The starting design is a 73-residue minibinder of three helices, modelled against eukaryotic fibrillarin, an rRNA 2'-O-methyltransferase. Nothing here is measured experimentally: the structures and all effects on binding are computational predictions.

Target sequence: MPPGSKVLYLGAASGTTVSHVSDIVGPEGLVYAVEFSHRPGRELINVAKKRTNIIPIIEDARHPHKYRMLIGMVDTIFADVAQPDQGRIVALNAQHFLKNGGHFVISIKASCIDSTAQPEAVFAAEVKKMQADKLKPQEQITLEPYERDHAVVVGVYRPLPKST

Starting design: GESIEERLDDAEELYEEAEKNGDDRSALYKVFQLPQLLLRRVEDDDDDDDDEELERRINKLLYKVLERIFRRQ

Predicted starting complex, target first:
């Protein structure tokens, strides 16, 4: 990924990981960092004061229309949103902001979605829901043998056939 | 569970193996998520002087993994 990449980060929390992404994409890139919680949002804003390529957005990622005027098209979406409907949230943000052929990286905590099901079943169900929402999951990577409750889903967004 | 340092040792070892074997996608994404989980644990515990060195190691690893992930995209 060359310098100048644009990233939408959903669930930015206090901004530590966002700061690394900002440093990697460099001054010609941008990181749009969405966080709903006000306390971690204050820390995110402090991180953004030190890095002009971070645009903090203290909004609910469920409602991208509320911040759509702040964001141009992005190359990549990172998501780490502790909500049962994270897959749908990512698909909705991708529809608004992710370029055709752009990538997504979604961090999933199974107990956040369904604490009564086996983690493996939760991950499989989430991948199927993402496919129904026009995301193209390419890989599901669990954290086993280190952890059972977490996985990462990586894929591409191709809502329309490539015309060229 | 395992201590933060023990899990960080695991994550660093996994990154080293991924580096030796080329960009193993599975290993890279595991090392993307593990340091972030550890960082949350360290940030929630702010009364331990050793946390600064662990935090530095965690952040160093996370930066390296993110850089490799962006190169693959």
């Amino acid at each position: 990924m060359p310098p100048g990449s644009k990233v939408l980060y959903l669930g930015a929390a206090s901004g530590t990981t966002v700061s690394h992404v900002s440093d990697i994409v460099g001054p010609e890139g941008l990181v749009y960092a969405v966080e709903f919680s006000h306390r971690p949002g204050r820390e995110l804003i402090n991180v953004a004061k030190k890095r002009t390529n971070i645009i903090p957005i203290i909004e609910d990622a469920r409602h991208p229309h509320k911040y759509r005027m702040l964001i141009g098209m992005v190359d990549t979406i990172f998501a780490d949103v502790a909500q049962p409907d994270q897959g749908r949230i990512v698909a909705l943000n991708a529809q608004h902001f992710l370029k055709n052929g752009g990538h997504f990286v979604i961090s999933i905590k199974a107990s956040c979605i369904d604490s009564t099901a086996q983690p493996e079943a939760v991950f499989a169900a989430e991948v199927k829901k993402m496919q129904a929402d026009k995301l193209k999951p390419q890989e599901q990577i669990t954290l086993e043998p280190y952890e059972r409750d977490h996985a990462v889903v990586v894929g591409v967004y191709r809502p329309l056939p490539k015309s060229t | 569970g395992e201590s933060i340092e023990e899990r960080l040792d695991d994550a660093e070892e996994l990154y080293e193996e991924a580096e030796k074997n080329g960009d193993d996608r599975s290993a890279l994404y595991k090392v993307f998520q593990l340091p972030q989980l550890l960082l949350r644990r360290v940030e929630d515990d702010d009364d331990d002087d050793d946390d600064e060195e662990l935090e530095r190691r965690i952040n160093k690893l996370l930066y390296k993994v993110l850089e490799r992930i962006f190169r693959r995209q």

The binder's helix 2 lies across the target's strands, setting Y29 and F32 against a hydrophobic patch that includes target F78, V105 and I141. Helix 3 runs along the target helix bearing T17, H20, V21 and I24, while helix 1 reaches Y146 in a target loop. In each round a script mutates the template, the best design so far, and a variant replaces the template only if it comes out ahead.

Round 1 tries Y29V, which comes out far behind in the prediction. In the template, this helix 2 tyrosine rests against target V105, I141, V152 and V154. With valine, the binder has no reliable placement on the target. Valine is hydrophobic, but probably too short to span the patch.

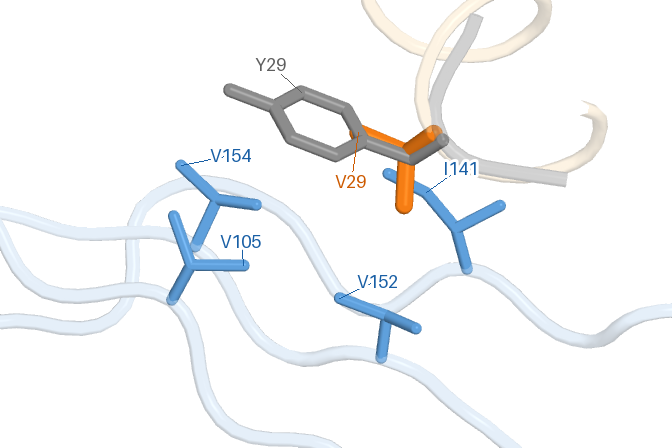
Y29V beside target V105, I141, V152 and V154, with the old side chain in gray, the new one in orange and target residues in blue. In every panel, a dashed line is a polar contact in that particular model; some don't hold up in repeat predictions, and the text doesn't count them.

Y29L, in round 2, also finishes far behind in the prediction. Leucine reaches farther than valine, yet the binder's position is again uncertain. The two results suggest that the patch needs the length or broad, flat face of the tyrosine ring.

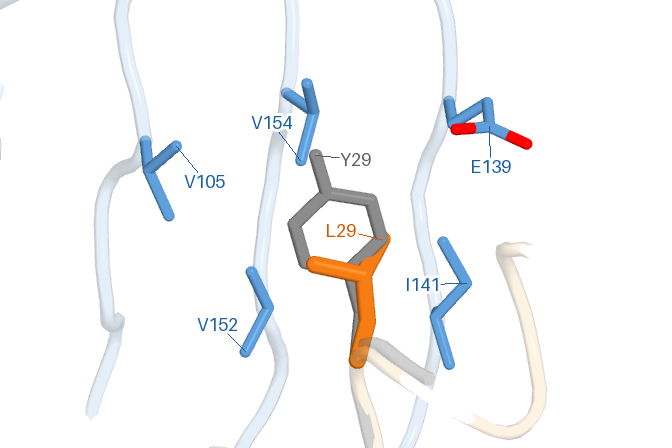
Y29L with target V105, E139, I141, V152 and V154.

Round 3 combines R40K/E43I/E67L, and the prediction puts it far behind. On helix 2, lysine keeps the salt bridge from position 40 to target D80, while isoleucine gives up E43's faint contact with target S14 and T16. On helix 3, L67 still touches target I24. Elsewhere, binder Q33 gains a hydrogen bond to target S107, but binder R7, K30 and F32 lose, respectively, packing with target Y146, a hydrogen bond to the E144 backbone and contact with V105. These scattered losses may matter, though none can be traced to one mutation.

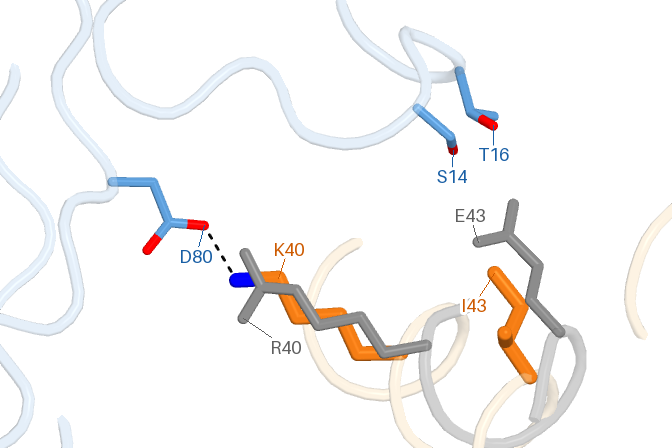
R40K and E43I near target S14, T16 and D80.

With N59A in round 4, the design comes out far behind in the prediction. This helix 3 asparagine lies against target H20 and hydrogen-bonds to it. Alanine's methyl group cannot make that bond, and the binder no longer docks convincingly, so the polar contact may help to locate the helix.

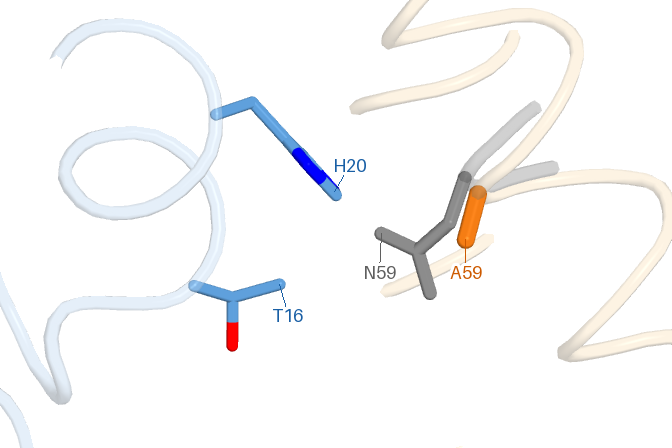
N59A next to target T16 and H20.

Round 5 brings Y29E/R40F/R71D, which lands far behind in the prediction. The variant puts a charge where Y29 covered the hydrophobic patch, removes R40's salt bridge to target D80, and reverses the charge of R71, which only grazed target M1. No dependable complex emerges. Losing the tyrosine could be enough, judging from rounds 1 and 2, but the effects are not separated here.

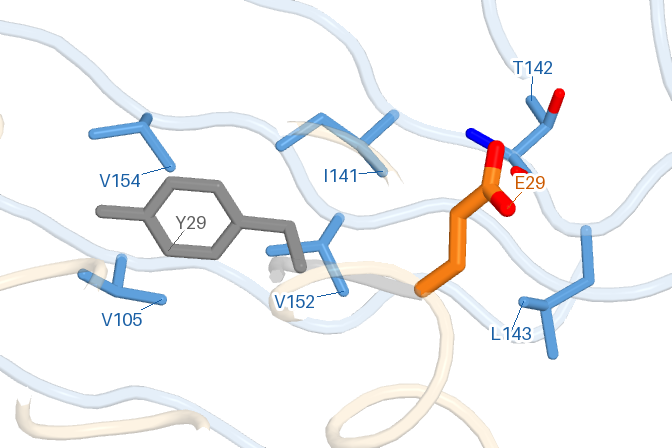
Y29E among target V105, I141, L143, V152 and V154.

In round 6, L62I/L66E comes out far behind in the prediction. On helix 3, L62 lay against target T17 and H20, and L66 against V21 and F78. The variant's placement is uncertain. Burying glutamate among nonpolar groups is the likelier cost, although isoleucine's different branching may contribute.

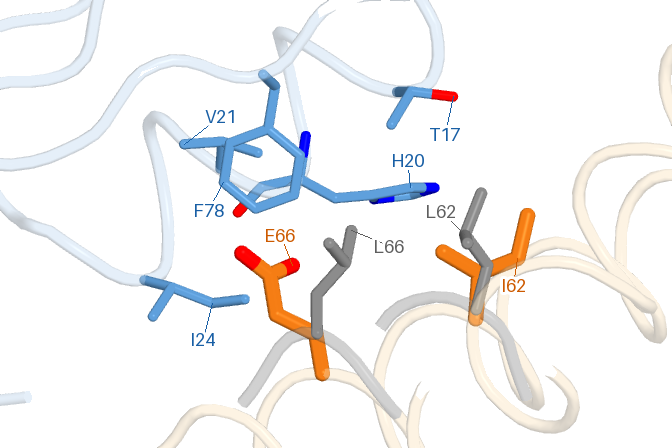
L62I and L66E, with the variant laid onto the earlier design's pose, beside target T17, H20, V21, I24 and F78.

The prediction places F32V/N59H, the round 7 variant, far behind. Valine removes the ring that met target F78 and V105, and histidine replaces the amide bonded to target H20. The binder finds no well-defined position. Histidine can form hydrogen bonds, so the trouble could be its shape, the smaller residue at 32, or both.

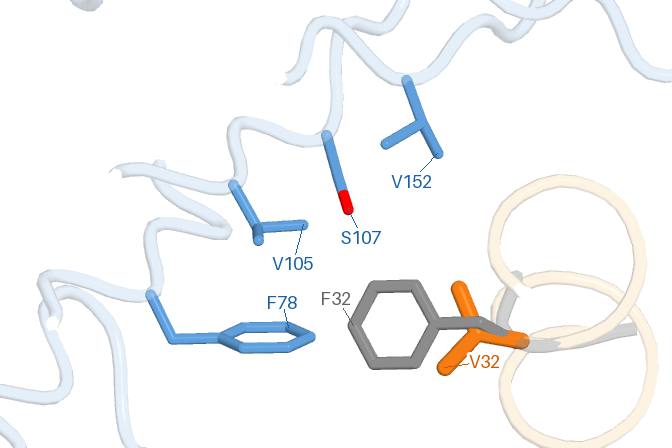
F32V facing target F78, V105, S107 and V152.

Round 8 tests Q73G, which comes out behind in the prediction, though by less than the earlier variants. The binder's terminal glutamine hydrogen-bonded to target T76, whereas glycine only brushes M1 and H103. Binder Q33 also loses contact with target H150. Even a residue at the chain's end appears to help secure the interface.

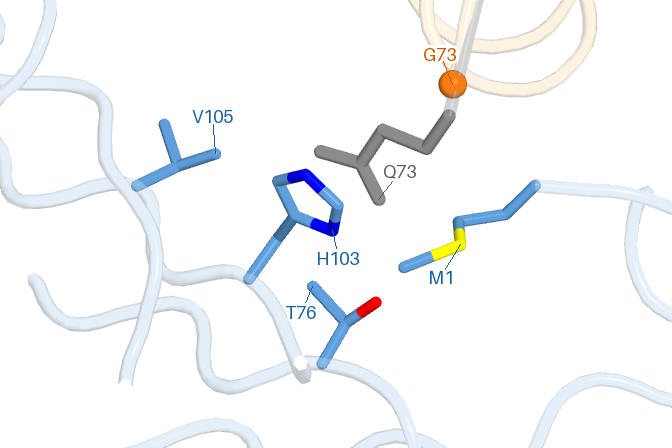
Q73G near target M1, T76, H103 and V105.

L14Y/K30Y/Q33N, in round 9, falls far behind in the prediction. Binder L14 touched target Y146. K30 lay along target I141 and L143 and bonded to the E144 backbone, while Q33 met L143, H150 and V152 and bonded to the A151 backbone. The variant has no trustworthy docking arrangement. Two new rings may crowd this surface, and tyrosine lacks lysine's flexible, charged tip, but no single cause is isolated.

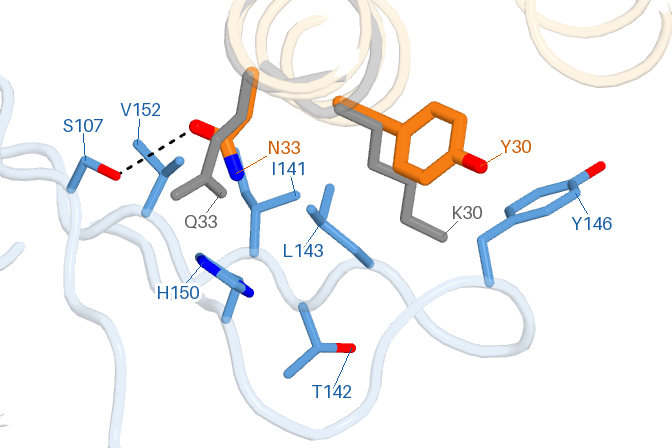
K30Y and Q33N with target I141, L143, Y146, H150 and V152.

For round 10 the mutations are D10E/Q36L/Y63Q, and the result is far behind in the prediction. They lengthen the acid beside target Y146, remove the amide that hydrogen-bonded to target Y9 and T17, and take away the ring against target H20 and I24. The binder's placement becomes unreliable. Leaving the target's hydroxyl groups facing leucine is one plausible cost.

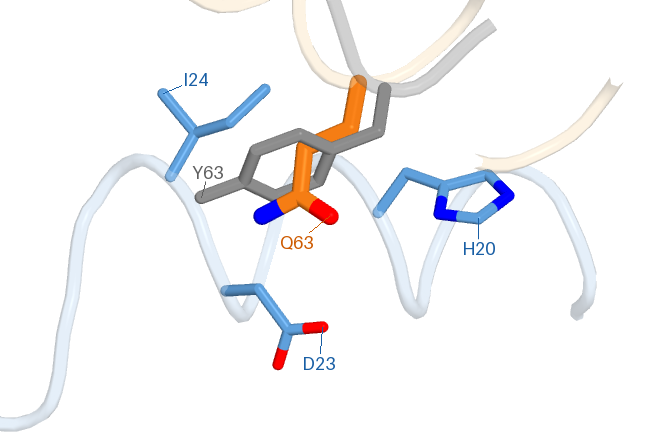
Y63Q beside target H20, D23 and I24.

Round 11 introduces R7T/Y29I/R40H, which comes out far behind in the prediction. Binder R7 touched target Y146 and bonded to its backbone, and R40 paired with target D80. Both replacements are shorter and largely uncharged, and no convincing complex forms. The effects are mixed, but isoleucine fits the pattern at 29, where every variant lacking the ring has fared badly.

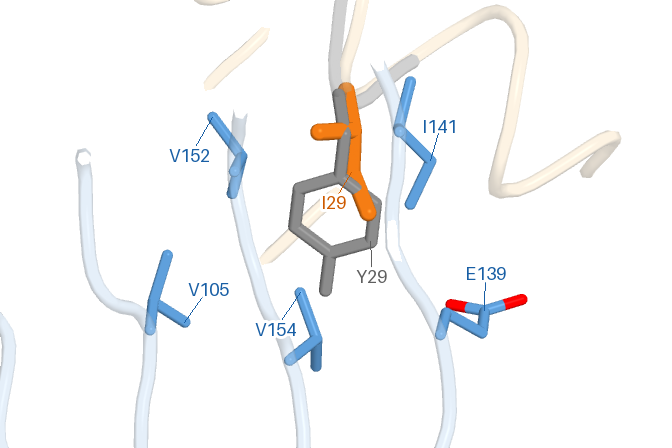
Y29I with target V105, E139, I141, V152 and V154.

E19V, in round 12, comes out ahead in the prediction and becomes the template. Neither glutamate nor valine at this helix 1 position makes lasting contact with the target, and elsewhere binder L34 loses its contact with target L143. The contacts do not explain the gain, which may arise within the binder itself.

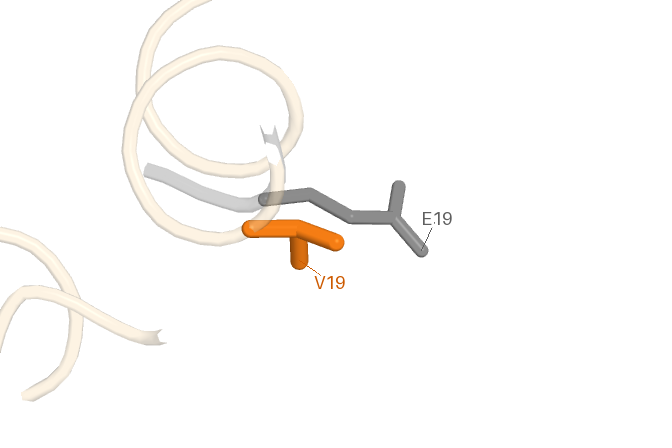
E19V, with no target residue close enough to be drawn.

Round 13 adds S26R/Q33G/R72M, and the variant comes out ahead in the prediction, so all three mutations join E19V in the template. On helix 2, S26 only skimmed target I141. Arginine lies against that residue, forms a salt bridge with target E139 and hydrogen-bonds to the Q140 backbone, using both its long stem and its charged tip. Glycine at 33 surrenders most of the contact with target L143 and V152, and position 72 stays clear of the target. Binder K30 and L34 gain contacts with target Y146 and L143 respectively, while binder L14 leaves Y146. R26 offers the most visible explanation, but it is not tested alone.

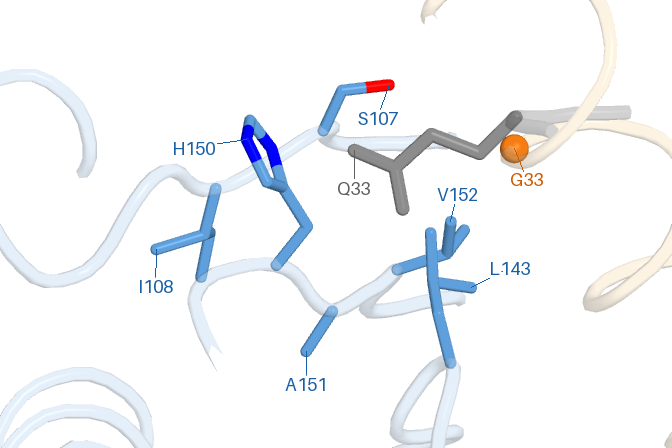
Q33G near target S107, L143, H150, A151 and V152.

In round 14, Y63M/L66I/F70V ends far behind in the prediction. On helix 3, M63 keeps target H20 and I24 and adds D23, while I66 keeps V21 but trades F78 for I24. F70 had reached target M1, V7, V21, I24, V25 and F78, whereas valine retains only M1, including a backbone hydrogen bond, and I24. Neither 66 nor 70 now reaches F78, which suggests that the β-branched replacements leave this hydrophobic pocket underfilled.

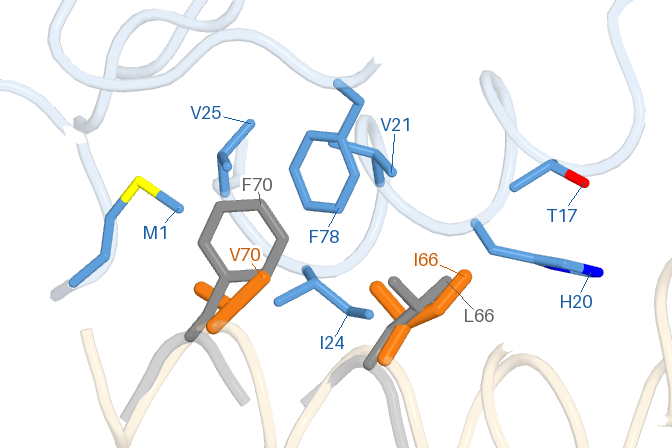
L66I and F70V with target M1, V21, I24, V25 and F78.

Round 15 tries Y63H/F70M, which comes out ahead in the prediction, and both mutations are carried forward. H63 preserves the ring contacts with target H20 and I24 and adds a hydrogen bond to H20. M70 gives up target M1, V7 and V25 but, unlike valine, still reaches V21 and F78 as well as I24. Binder L14 regains target Y146, and binder L39 loses target T16. The new bond may supply the gain while flexible methionine keeps the pocket filled, although their shares are unknown.

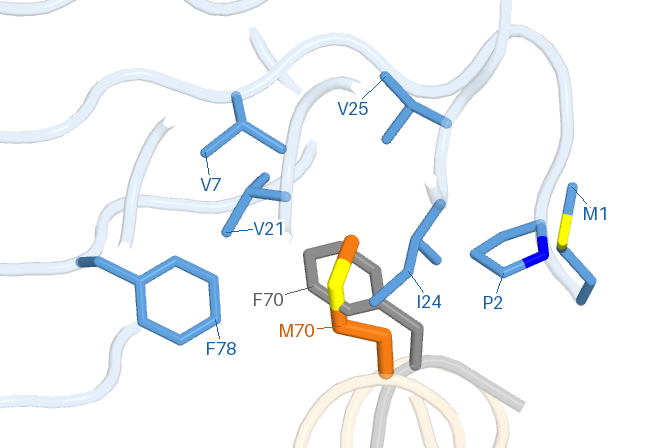
F70M with target M1, V7, V21, I24, V25 and F78.

The prediction puts F32L/L34F behind in round 16. Binder F32 contacted target F78, V105 and V152, but leucine only just reaches V105. The larger F34 meets the same target L143 and Y146 as leucine did. Binder R7 exchanges a salt bridge with target E147 for contact with Y146, R26 loses its bond to the target's Q140 backbone, and K30 loses Y146. Consistent with round 7, shrinking position 32 looks costly, though neither round isolates it.

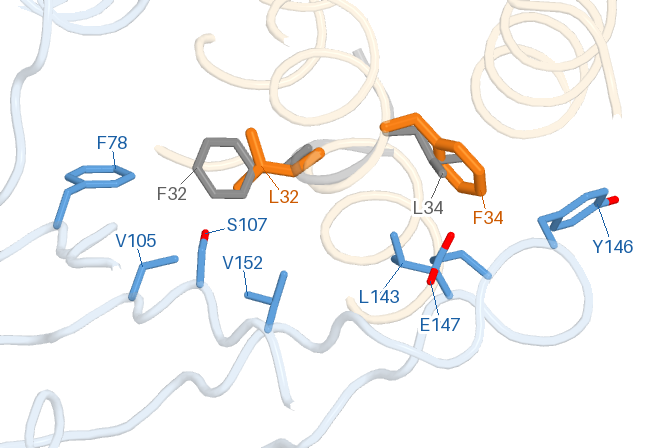
F32L and L34F with target F78, V105, L143, Y146 and V152.

Round 17 tests L37V/N59Q/E67K, which comes out about level in the prediction, leaving the template unchanged. V37 still meets target E147 and H150, and K67 still touches I24 despite the charge reversal. Q59 keeps the hydrogen bond to target H20, with its packing shifted to T16, and binder R7 gains contact with target Y146. Largely preserved contacts fit the similar result.

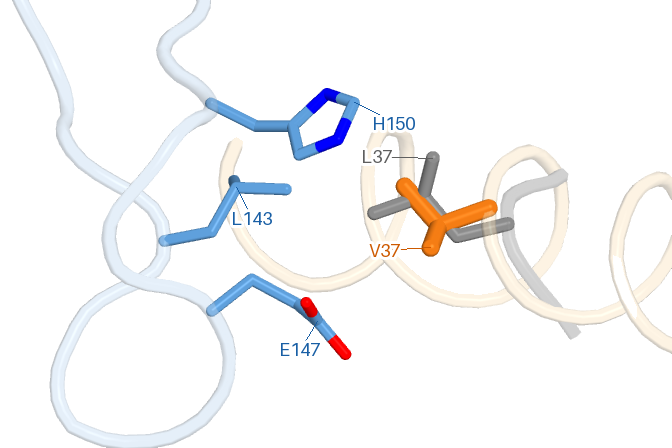
L37V beside target L143, E147 and H150.

N59Q alone, in round 18, is also roughly level in the prediction and is not adopted. The longer amide again bonds to target H20 and rests against T16 instead of H20. Set beside N59A, this suggests that the hydrogen bond matters more than the exact length of the amide.

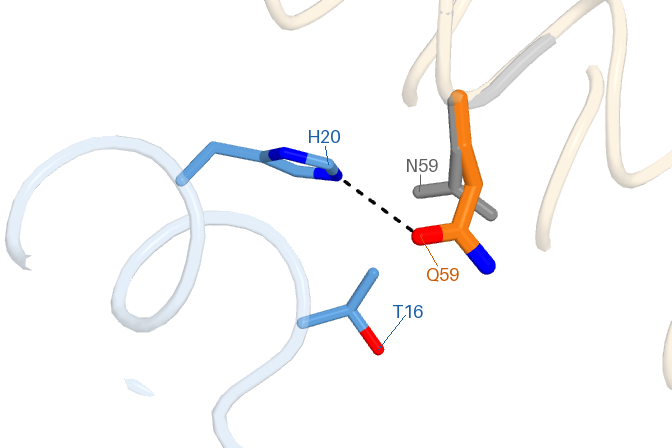
N59Q next to target T16 and H20.

The best design overall is the round 15 template, carrying E19V/S26R/Q33G/Y63H/F70M/R72M. It comes out far ahead of the starting design in the prediction, and its interface is modelled with confidence.

Final design: GESIEERLDDAEELYEEAVKNGDDRRALYKVFGLPQLLLRRVEDDDDDDDDEELERRINKLLHKVLERIMRMQ

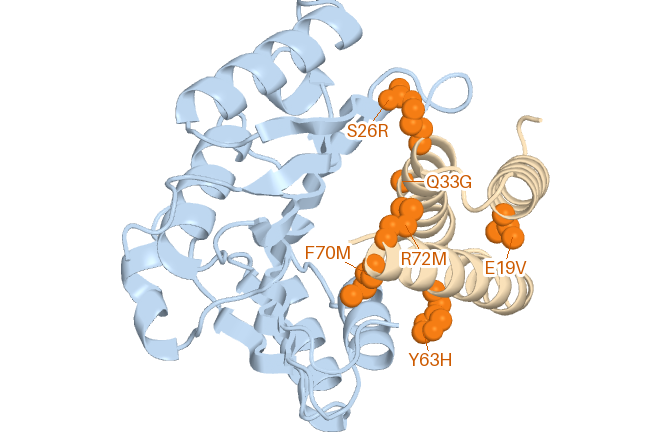
The whole final complex, with the target in pale blue, the binder in pale orange and the side chains that differ from the start as orange spheres.

Against this target, the predictions favor a binder with a well-filled hydrophobic center. On helix 2 they favor aromatic rings, with Y29 over target V105, I141 and V154 and, less directly tested, F32 against F78, V105 and V152. On helix 3 they favor nonpolar side chains long enough to reach target V21 and F78, such as leucine at 66 and methionine or phenylalanine at 70.

Around that center, they favor polar partners for the target's polar groups: an amide at 59 and histidine at 63 for H20, Q36 for T17, and Q73 for T76. The best design also sets arginines at 25 and 26 against target E139, at 40 against D80, and at 7 and 41 against E147, with K30 bonded to the E144 backbone, though none of these is tested alone. The changes to avoid are smaller aliphatic residues in place of the helix 2 rings, charged or short branched residues in the hydrophobic center, and loss of the hydrogen-bonding side chains at 59 and 73.